Shaping a minibinder against a RICIN domain-containing protein

A tryptophan on a strand of the target, a RICIN domain-containing protein from Streptomycetaceae, offered a broad ring and a hydrogen-bond donor at the binding site. Against it sat a helical minibinder of 70 residues. All structures and effects described here came from computational prediction, not experiment.

Target sequence, possibly one domain of the protein: MAVRARIVAGALGAALLFSLGAPSAGAYQQTIPTTVTWGVAFDPKCLEIADWRTDNGAPARQWDCTGGASQQWNVQGVRTSGGTGSLVNAFSGKCLEIADWRTDNGAPARQWDCTGGANQSWIRTWVPAVGWQLVNAHSGKCLEIADWRTDNGAPARQWDCTGGDNQHWFPFAPGTVR

Starting binder: QIDVEKVLYRAAMSYKNGAADIYFQLLKDLLEYLKKQGKVDDDFIKEVMELAKKYSPEEIAKIIREAAKQ

The two are predicted to dock like this:
């Protein structure tokens, strides 16, 4: 008690008494909002479909967060941790997928017409104190920004889940500018 | 291994970018880690989580940094 009160008072400065009978803090459960900007964890960029393209095969990549619809994603399916579903680009209406049903490291992420296929299905898992992992349901691999690149245009791809921050994602508000 | 400053950065970033639920979850995760280290207790966690509703991420970060030094 004495150490707790001293720490809180010292950090906030003057004489606020913080040992109030607040309601007990409930457990916080993470639910991904229905529409998000996917922020990259290790640099200040966002997941997008390149160049405002609406065609099948347009690549997914990181880019400065512009607030544009090509950086907005509609999250389908179960939105709590461990839940599975598609990620639909808000501009094109197409699904994020791993190309050609590939299961190898380095297979590119791109948009394609929504087929319901497992290569367009993403398991979303909250990693405590870290962020979200996005795991391709077909390959079991993680969505990442390739090679820890920090430049605009660095490709999104799948890779073995390493725990690296180039494989961690934050579901920011739609229209986020960074 | 939890890096306190990295988690505080992620929490502040999430708050700034309109992801308040992520902010509170990251704070809770960090405080639970500090509890496992013996540095805080459940009462401290409850108070800090309530203060986080009223005070800025910077002010909350100061409180958590002080607790992490214990």
């Amino acid at each position: 008690m004495a150490v707790r009160a001293r720490i809180v008072a010292g950090a906030l400065g003057a004489a606020l008494l913080f040992s109030l009978g607040a309601p007990s803090a409930g457990a916080y459960q993470q639910t991904i909002p229905t529409t998000v900007t996917w922020g990259v964890a290790f640099d200040p960029k966002c997941l997008e479909i390149a160049d405002w393209r609406t065609d099948n095969g347009a690549p997914a990549r990181q880019w400065d967060c512009t607030g544009g619809a090509s950086q907005q994603w509609n999250v389908q399916g179960v939105r709590t941790s461990g839940g599975t579903g598609s990620l639909v680009n808000a501009f094109s209406g197409k699904c994020l997928e791993i190309a050609d049903w590939r299961t190898d490291n380095g297979a590119p992420a791109r948009q394609w017409d929504c087929t319901g296929g497992a290569n367009q299905s993403w398991i979303r898992t909250w990693v405590p104190a870290v962020g979200w992992q996005l795991v391709n349901a077909h390959s079991g691999k993680c969505l990442e920004i390739a090679d820890w690149r920090t430049d605009n245009g660095a490709p999104a791809r799948q890779w073995d889940c390493t725990g690296g921050d180039n494989q961690h994602w934050f579901p920011f508000a739609p229209g986020t500018v960074r | 291994q939890i890096d306190v400053e990295k988690v505080l950065y992620r929490a502040a970033m999430s708050y700034k970018n309109g992801a308040a639920d992520i902010y509170f979850q990251l704070l809770k995760d960090l405080l639970e880690y500090l509890k496992k280290q013996g540095k805080v207790d459940d009462d401290f966690i409850k108070e800090v989580m309530e203060l986080a509703k009223k005070y800025s991420p910077e002010e909350i970060a100061k409180i958590i940094r002080e607790a992490a030094k214990q």

The binder's first two helices lay across that tryptophan, W126, and the target's Y28, A129, F170 and F172, while its third and fourth met the target's N-terminal region. Each step made one mutation in the parent, the best design up to that point, and was judged against it.

The first step was D29A, in the binder's second helix. The aspartate had hydrogen-bonded to the target's W126 and the backbone of A129, and rested against P128 and A129. The mutation was predicted to weaken binding greatly. No reliable pose emerged, probably because a methyl group could not replace those hydrogen bonds.

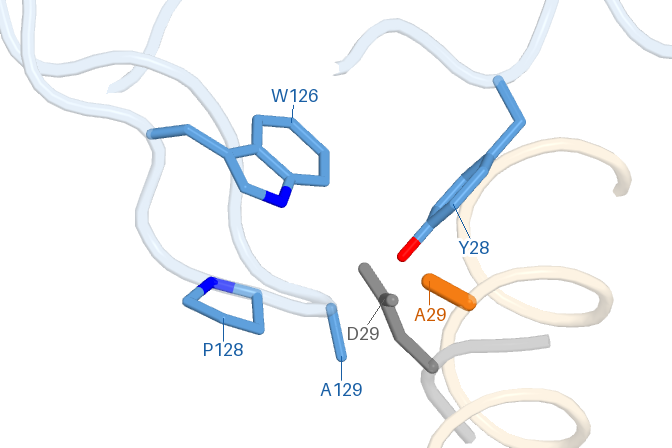
D29A beside target W126, P128 and A129, with the old side chain gray, the new one orange and the target's residues blue. Dashes in these pictures mark polar contacts in a single prediction; the text goes by what most predictions agree on, which may be fewer bonds.

I22A shortened an isoleucine on the same helix that had touched the target's Q30, W126, F170 and P171. This was predicted to strengthen binding greatly, and the variant became the parent. Alanine touched only W126, while binder D21 now lay against target Q30. The branched side chain may have been too bulky to let the helix settle.

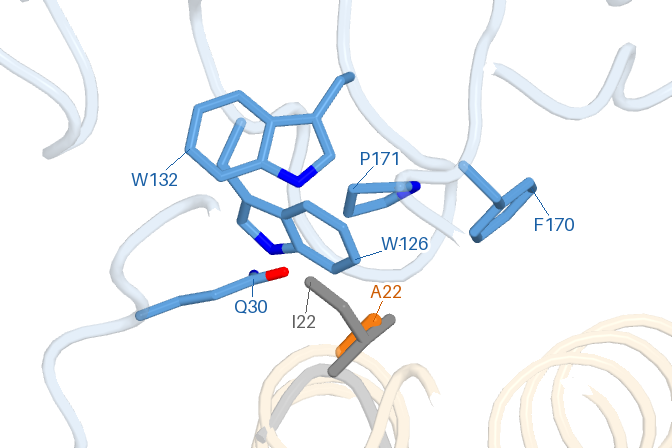
I22A with target Q30, W126, F170 and P171.

In the third helix, L51I altered a leucine that by then rested on target V8. The change was predicted to weaken binding. Isoleucine only grazed target L12, and although binder R10 gained a hydrogen bond to the backbone of target V130, binder V7 and D21 lost contacts. Branching nearer the backbone perhaps suited this spot less well.

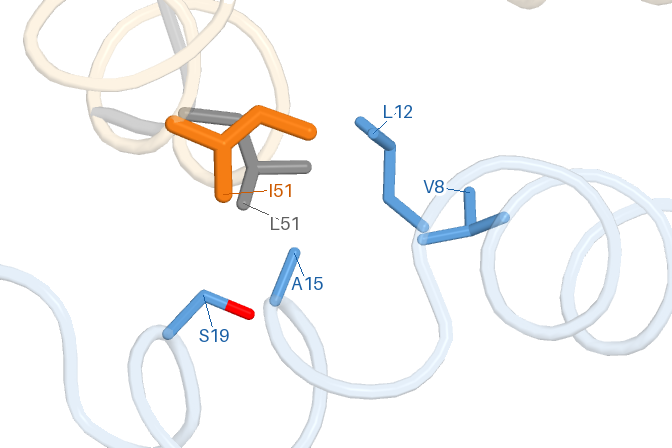
L51I with target V8, L12, A15 and S19.

L26E replaced a second-helix leucine lying against the target's W126 and A129. Binding was predicted to weaken sharply, and the binder could not be placed with confidence. Burying a carboxylate against this nonpolar patch would likely have been costly.

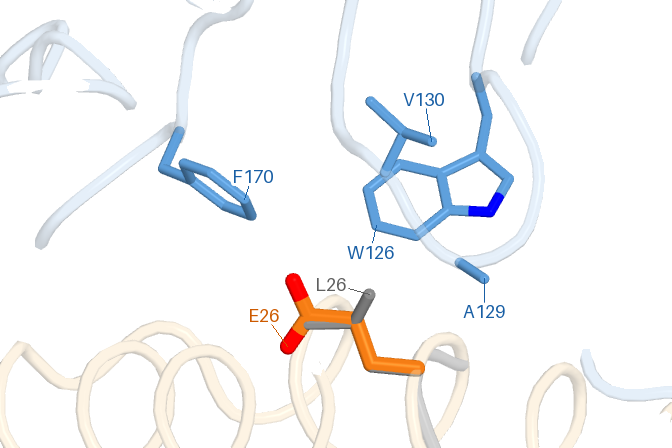
L26E overlaid on the parent's pose, with target W126, A129, V130 and F170.

D29S returned to the aspartate bonded to target W126 and the A129 backbone. The prediction was for much weaker binding, with no dependable pose. Serine can form hydrogen bonds, but it may have lacked the reach or charge to stand in for a carboxylate.

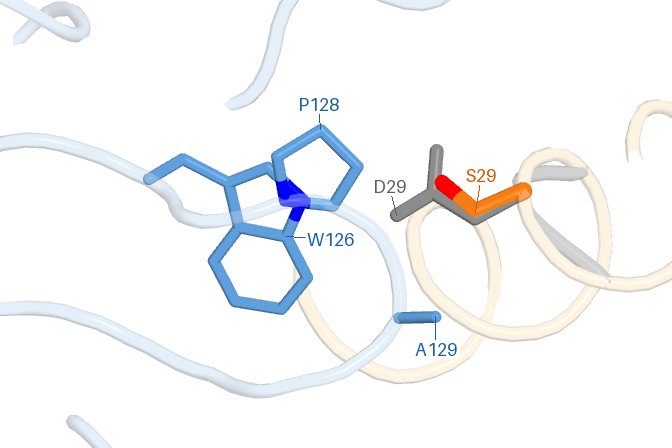
D29S overlaid on the parent's pose, with target W126, P128 and A129.

R10A removed a first-helix arginine that had formed a salt bridge with target D165, hydrogen-bonded to the backbone of A129 and leaned on V130 and F170. It was predicted to weaken binding. Alanine kept only the F170 contact, suggesting that arginine's long stem and charged tip had been useful where a hydrophobic patch bordered an acid.

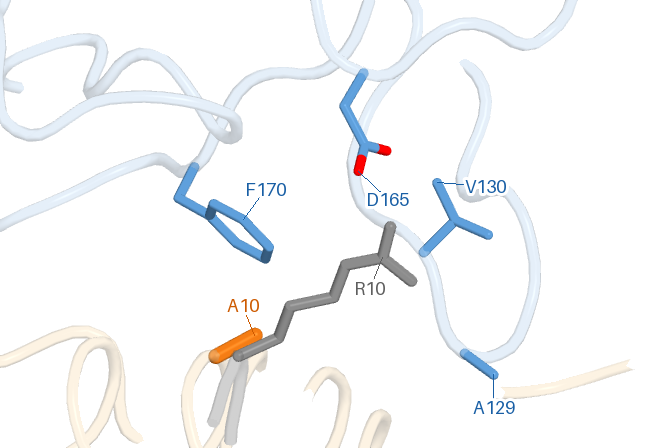
R10A with target A129, V130, D165 and F170.

L26R put arginine in place of the leucine on target W126 and A129. Weaker binding was predicted. The binder shifted, and R26 met the target's D165, F170 and V130 backbone. Binder K6 and R10 lost their salt bridges to D165, and R10 traded its hydrogen bond with the target's A129 backbone for one with G163. Like glutamate, arginine seemed a poor match for leucine's nonpolar seat, and its new salt bridge apparently came at the expense of existing ones.

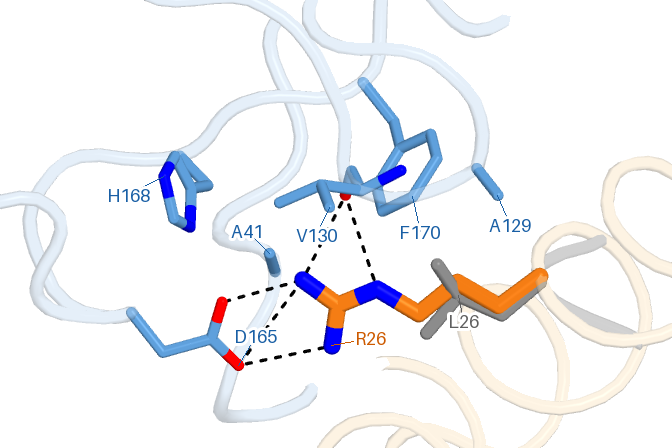
L26R with the old binder overlaid on the new pose, near target A129, V130, D165 and F170.

A22Y enlarged the binder alanine that now touched target W126. This was predicted to weaken binding severely, and no trustworthy pose was found. With alanine favored over both isoleucine and tyrosine, space here appeared tight.

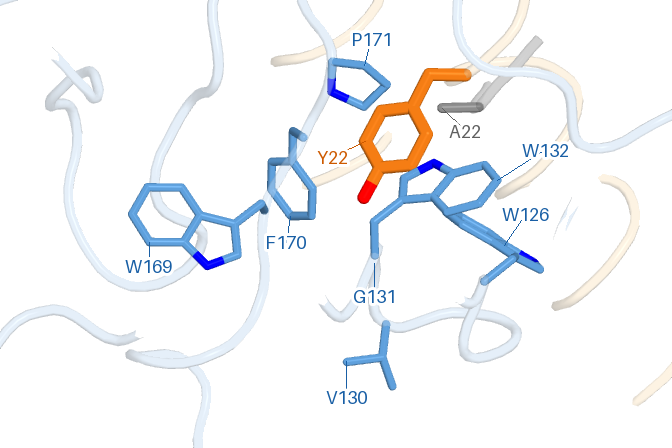
A22Y with target W126, W132, F170 and P171.

In the loop between the binder's first two helices, A19F changed an alanine resting on target F172. A large weakening of binding was predicted. The complex had no convincing pose, possibly because the loop lay too close to the target to admit a ring.

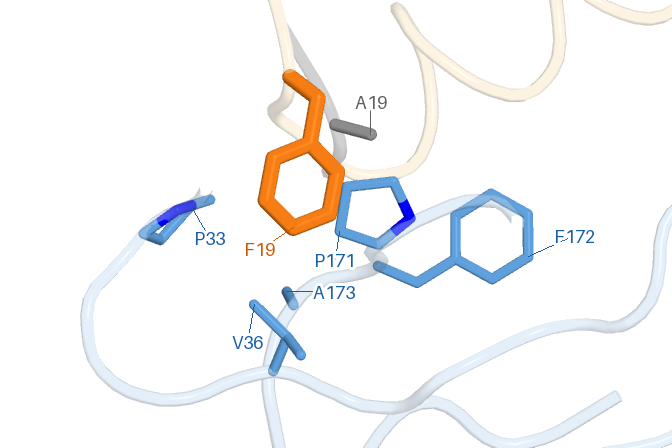
A19F with target P171, F172 and A173.

D29V exchanged the aspartate's hydrogen-bonding group, held by target W126 and A129, for a branched hydrocarbon. Binding was predicted to be far weaker, and the pose was unresolved. Valine was similar in size but had no side-chain acceptor, which pointed to chemistry mattering more than filling the space.

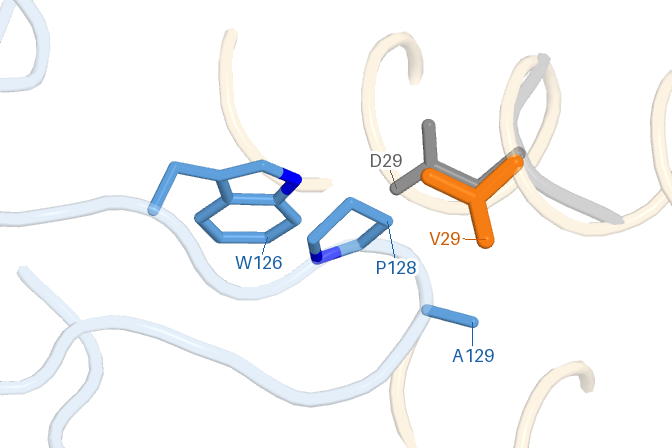
D29V overlaid on the parent's pose, with target W126, P128 and A129.

D29Y placed an aromatic ring at the same junction of target W126, P128 and A129. It was predicted to weaken binding heavily, again without a reliable pose. Small, polar, branched and aromatic replacements had all fared poorly, so the site seemed to need a short carboxylate.

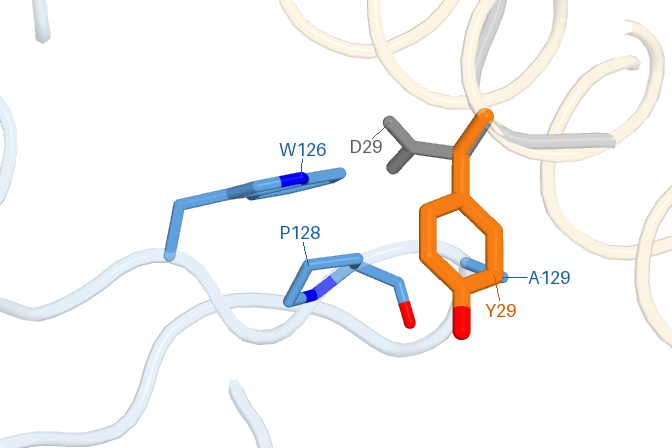
D29Y overlaid on the parent's pose, with target W126, P128 and A129.

Q25K changed a second-helix glutamine nestled among the target's Y28, Q30 and W126. The mutation was predicted to weaken binding greatly. Lysine still touched Q30 and W126 but no longer Y28. A charged amine may have suited this cleft less well than a neutral amide.

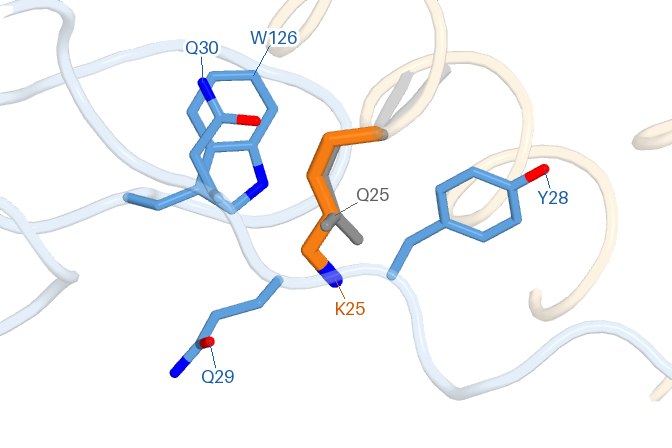
Q25K with target Y28, Q30 and W126.

K6R swapped the first-helix lysine that formed a salt bridge with target D165. It was predicted to strengthen binding and joined I22A in the parent. Arginine kept the bridge, while binder M13 lost touch with target R178. The contacts did not explain the gain, though arginine's flat guanidinium group can pair especially well with a carboxylate.

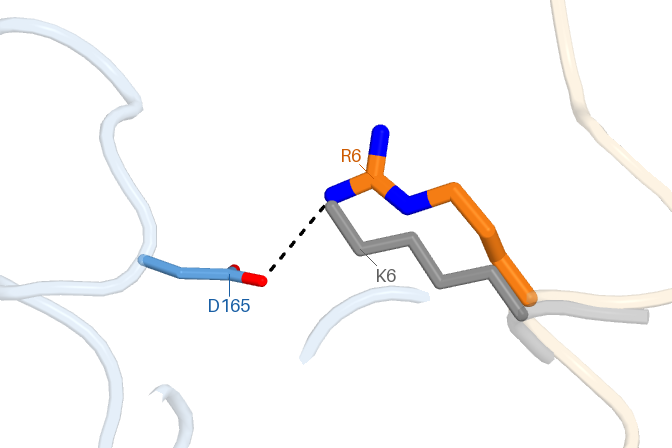
K6R with target D165.

Q25M revisited the glutamine, which in this parent touched target Q30 and W126. Predicted binding weakened markedly. Methionine touched the same residues, so the contacts alone offered no explanation. Since it was uncharged, lysine's charge could not be the whole story, and loss of the amide was a plausible common cause.

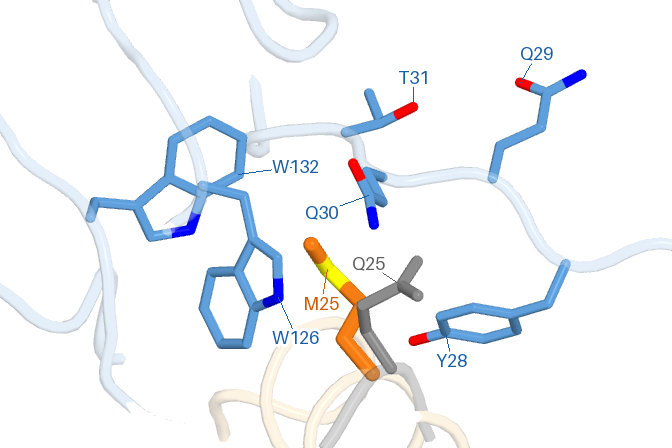
Q25M with target Y28, Q30 and W126.

Q25W set a tryptophan where that glutamine met target Q30 and W126. Much weaker binding was predicted, and the binder's placement became uncertain. The ring lacked the amide, as lysine and methionine had, and may also have crowded the cleft.

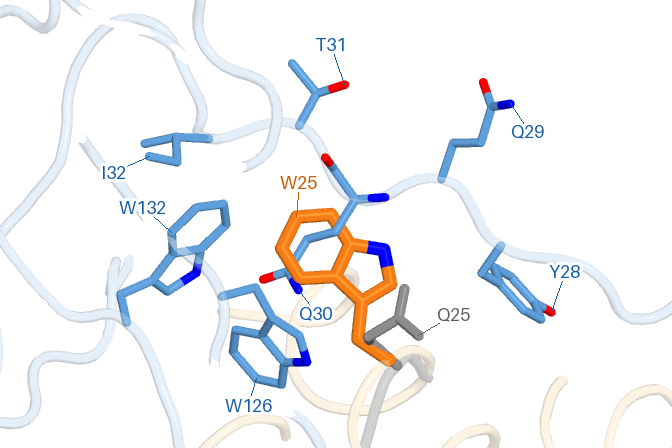
Q25W overlaid on the parent's pose, with target Y28, Q30, W126 and W132.

K28N altered a second-helix lysine that only brushed the target's G26 and A27. The change was predicted to strengthen binding and was carried forward with K6R/I22A. Asparagine lay against target Y28, and binder Q25 gained a hydrogen bond to the backbone of target Q30. Removing the long, charged side chain may have let this target loop draw closer.

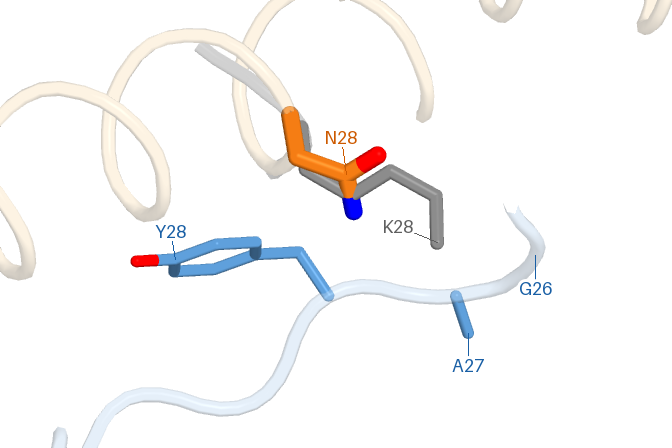
K28N with target G26, A27 and Y28.

E47A trimmed a third-helix glutamate that grazed target S19. Predicted binding was about unchanged, so the parent stayed. Alanine touched target L16, and binder F44 and L51 gained nonpolar contacts, while binder Q70 lost its contact with target I7. Contacts in this region seemed able to rearrange with little consequence.

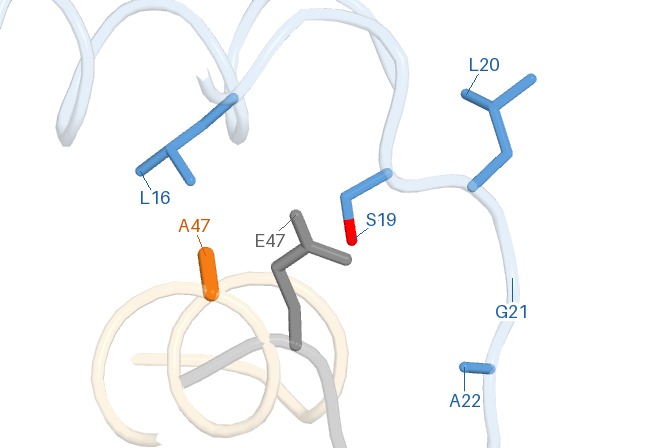
E47A with target L16 and S19.

N28A shortened the binder asparagine resting on target Y28. It was predicted to leave binding much the same, and asparagine was retained. Alanine only skimmed target A25 and Y28, while binder L51 picked up target L12. The earlier gain at this position therefore probably owed more to losing lysine than to adding an amide.

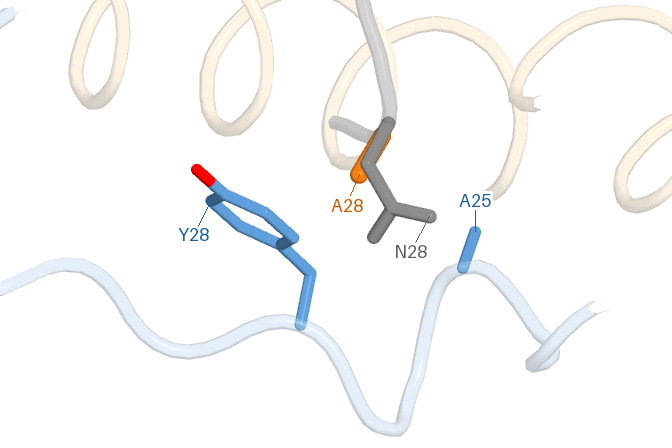
N28A with target A25 and Y28.

The best design overall carried K6R/I22A/K28N. It had a confidently modelled interface and was predicted to bind far more strongly than the start.

Final binder: QIDVERVLYRAAMSYKNGAADAYFQLLNDLLEYLKKQGKVDDDFIKEVMELAKKYSPEEIAKIIREAAKQ

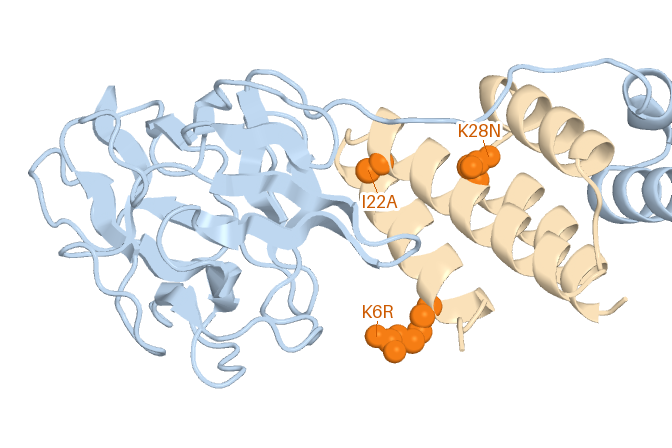
The final complex, with the target pale blue, the binder pale orange and side chains that differ from the start as orange spheres.

Taken together, the predictions favored a binder whose second helix fitted closely around target W126. That meant aspartate at binder position 29 to hydrogen-bond with the target's ring and A129 backbone, leucine at 26 to cover the nonpolar patch, and glutamine at 25 to engage the target's Y28 and Q30. On the first helix, they favored arginine at 6 and 10, both paired with target D165. Binder M13 and N17 also lay against target F172, but were never varied.

Elsewhere the predictions favored small side chains: alanine at binder positions 19 and 22, and asparagine or alanine over lysine at 28. Leucine was preferred to isoleucine at 51, while 47 accepted either glutamate or alanine. The changes to avoid were bulk at 19 or 22, charge of either sign at 26, and loss of the amide at 25 or the carboxylate at 29.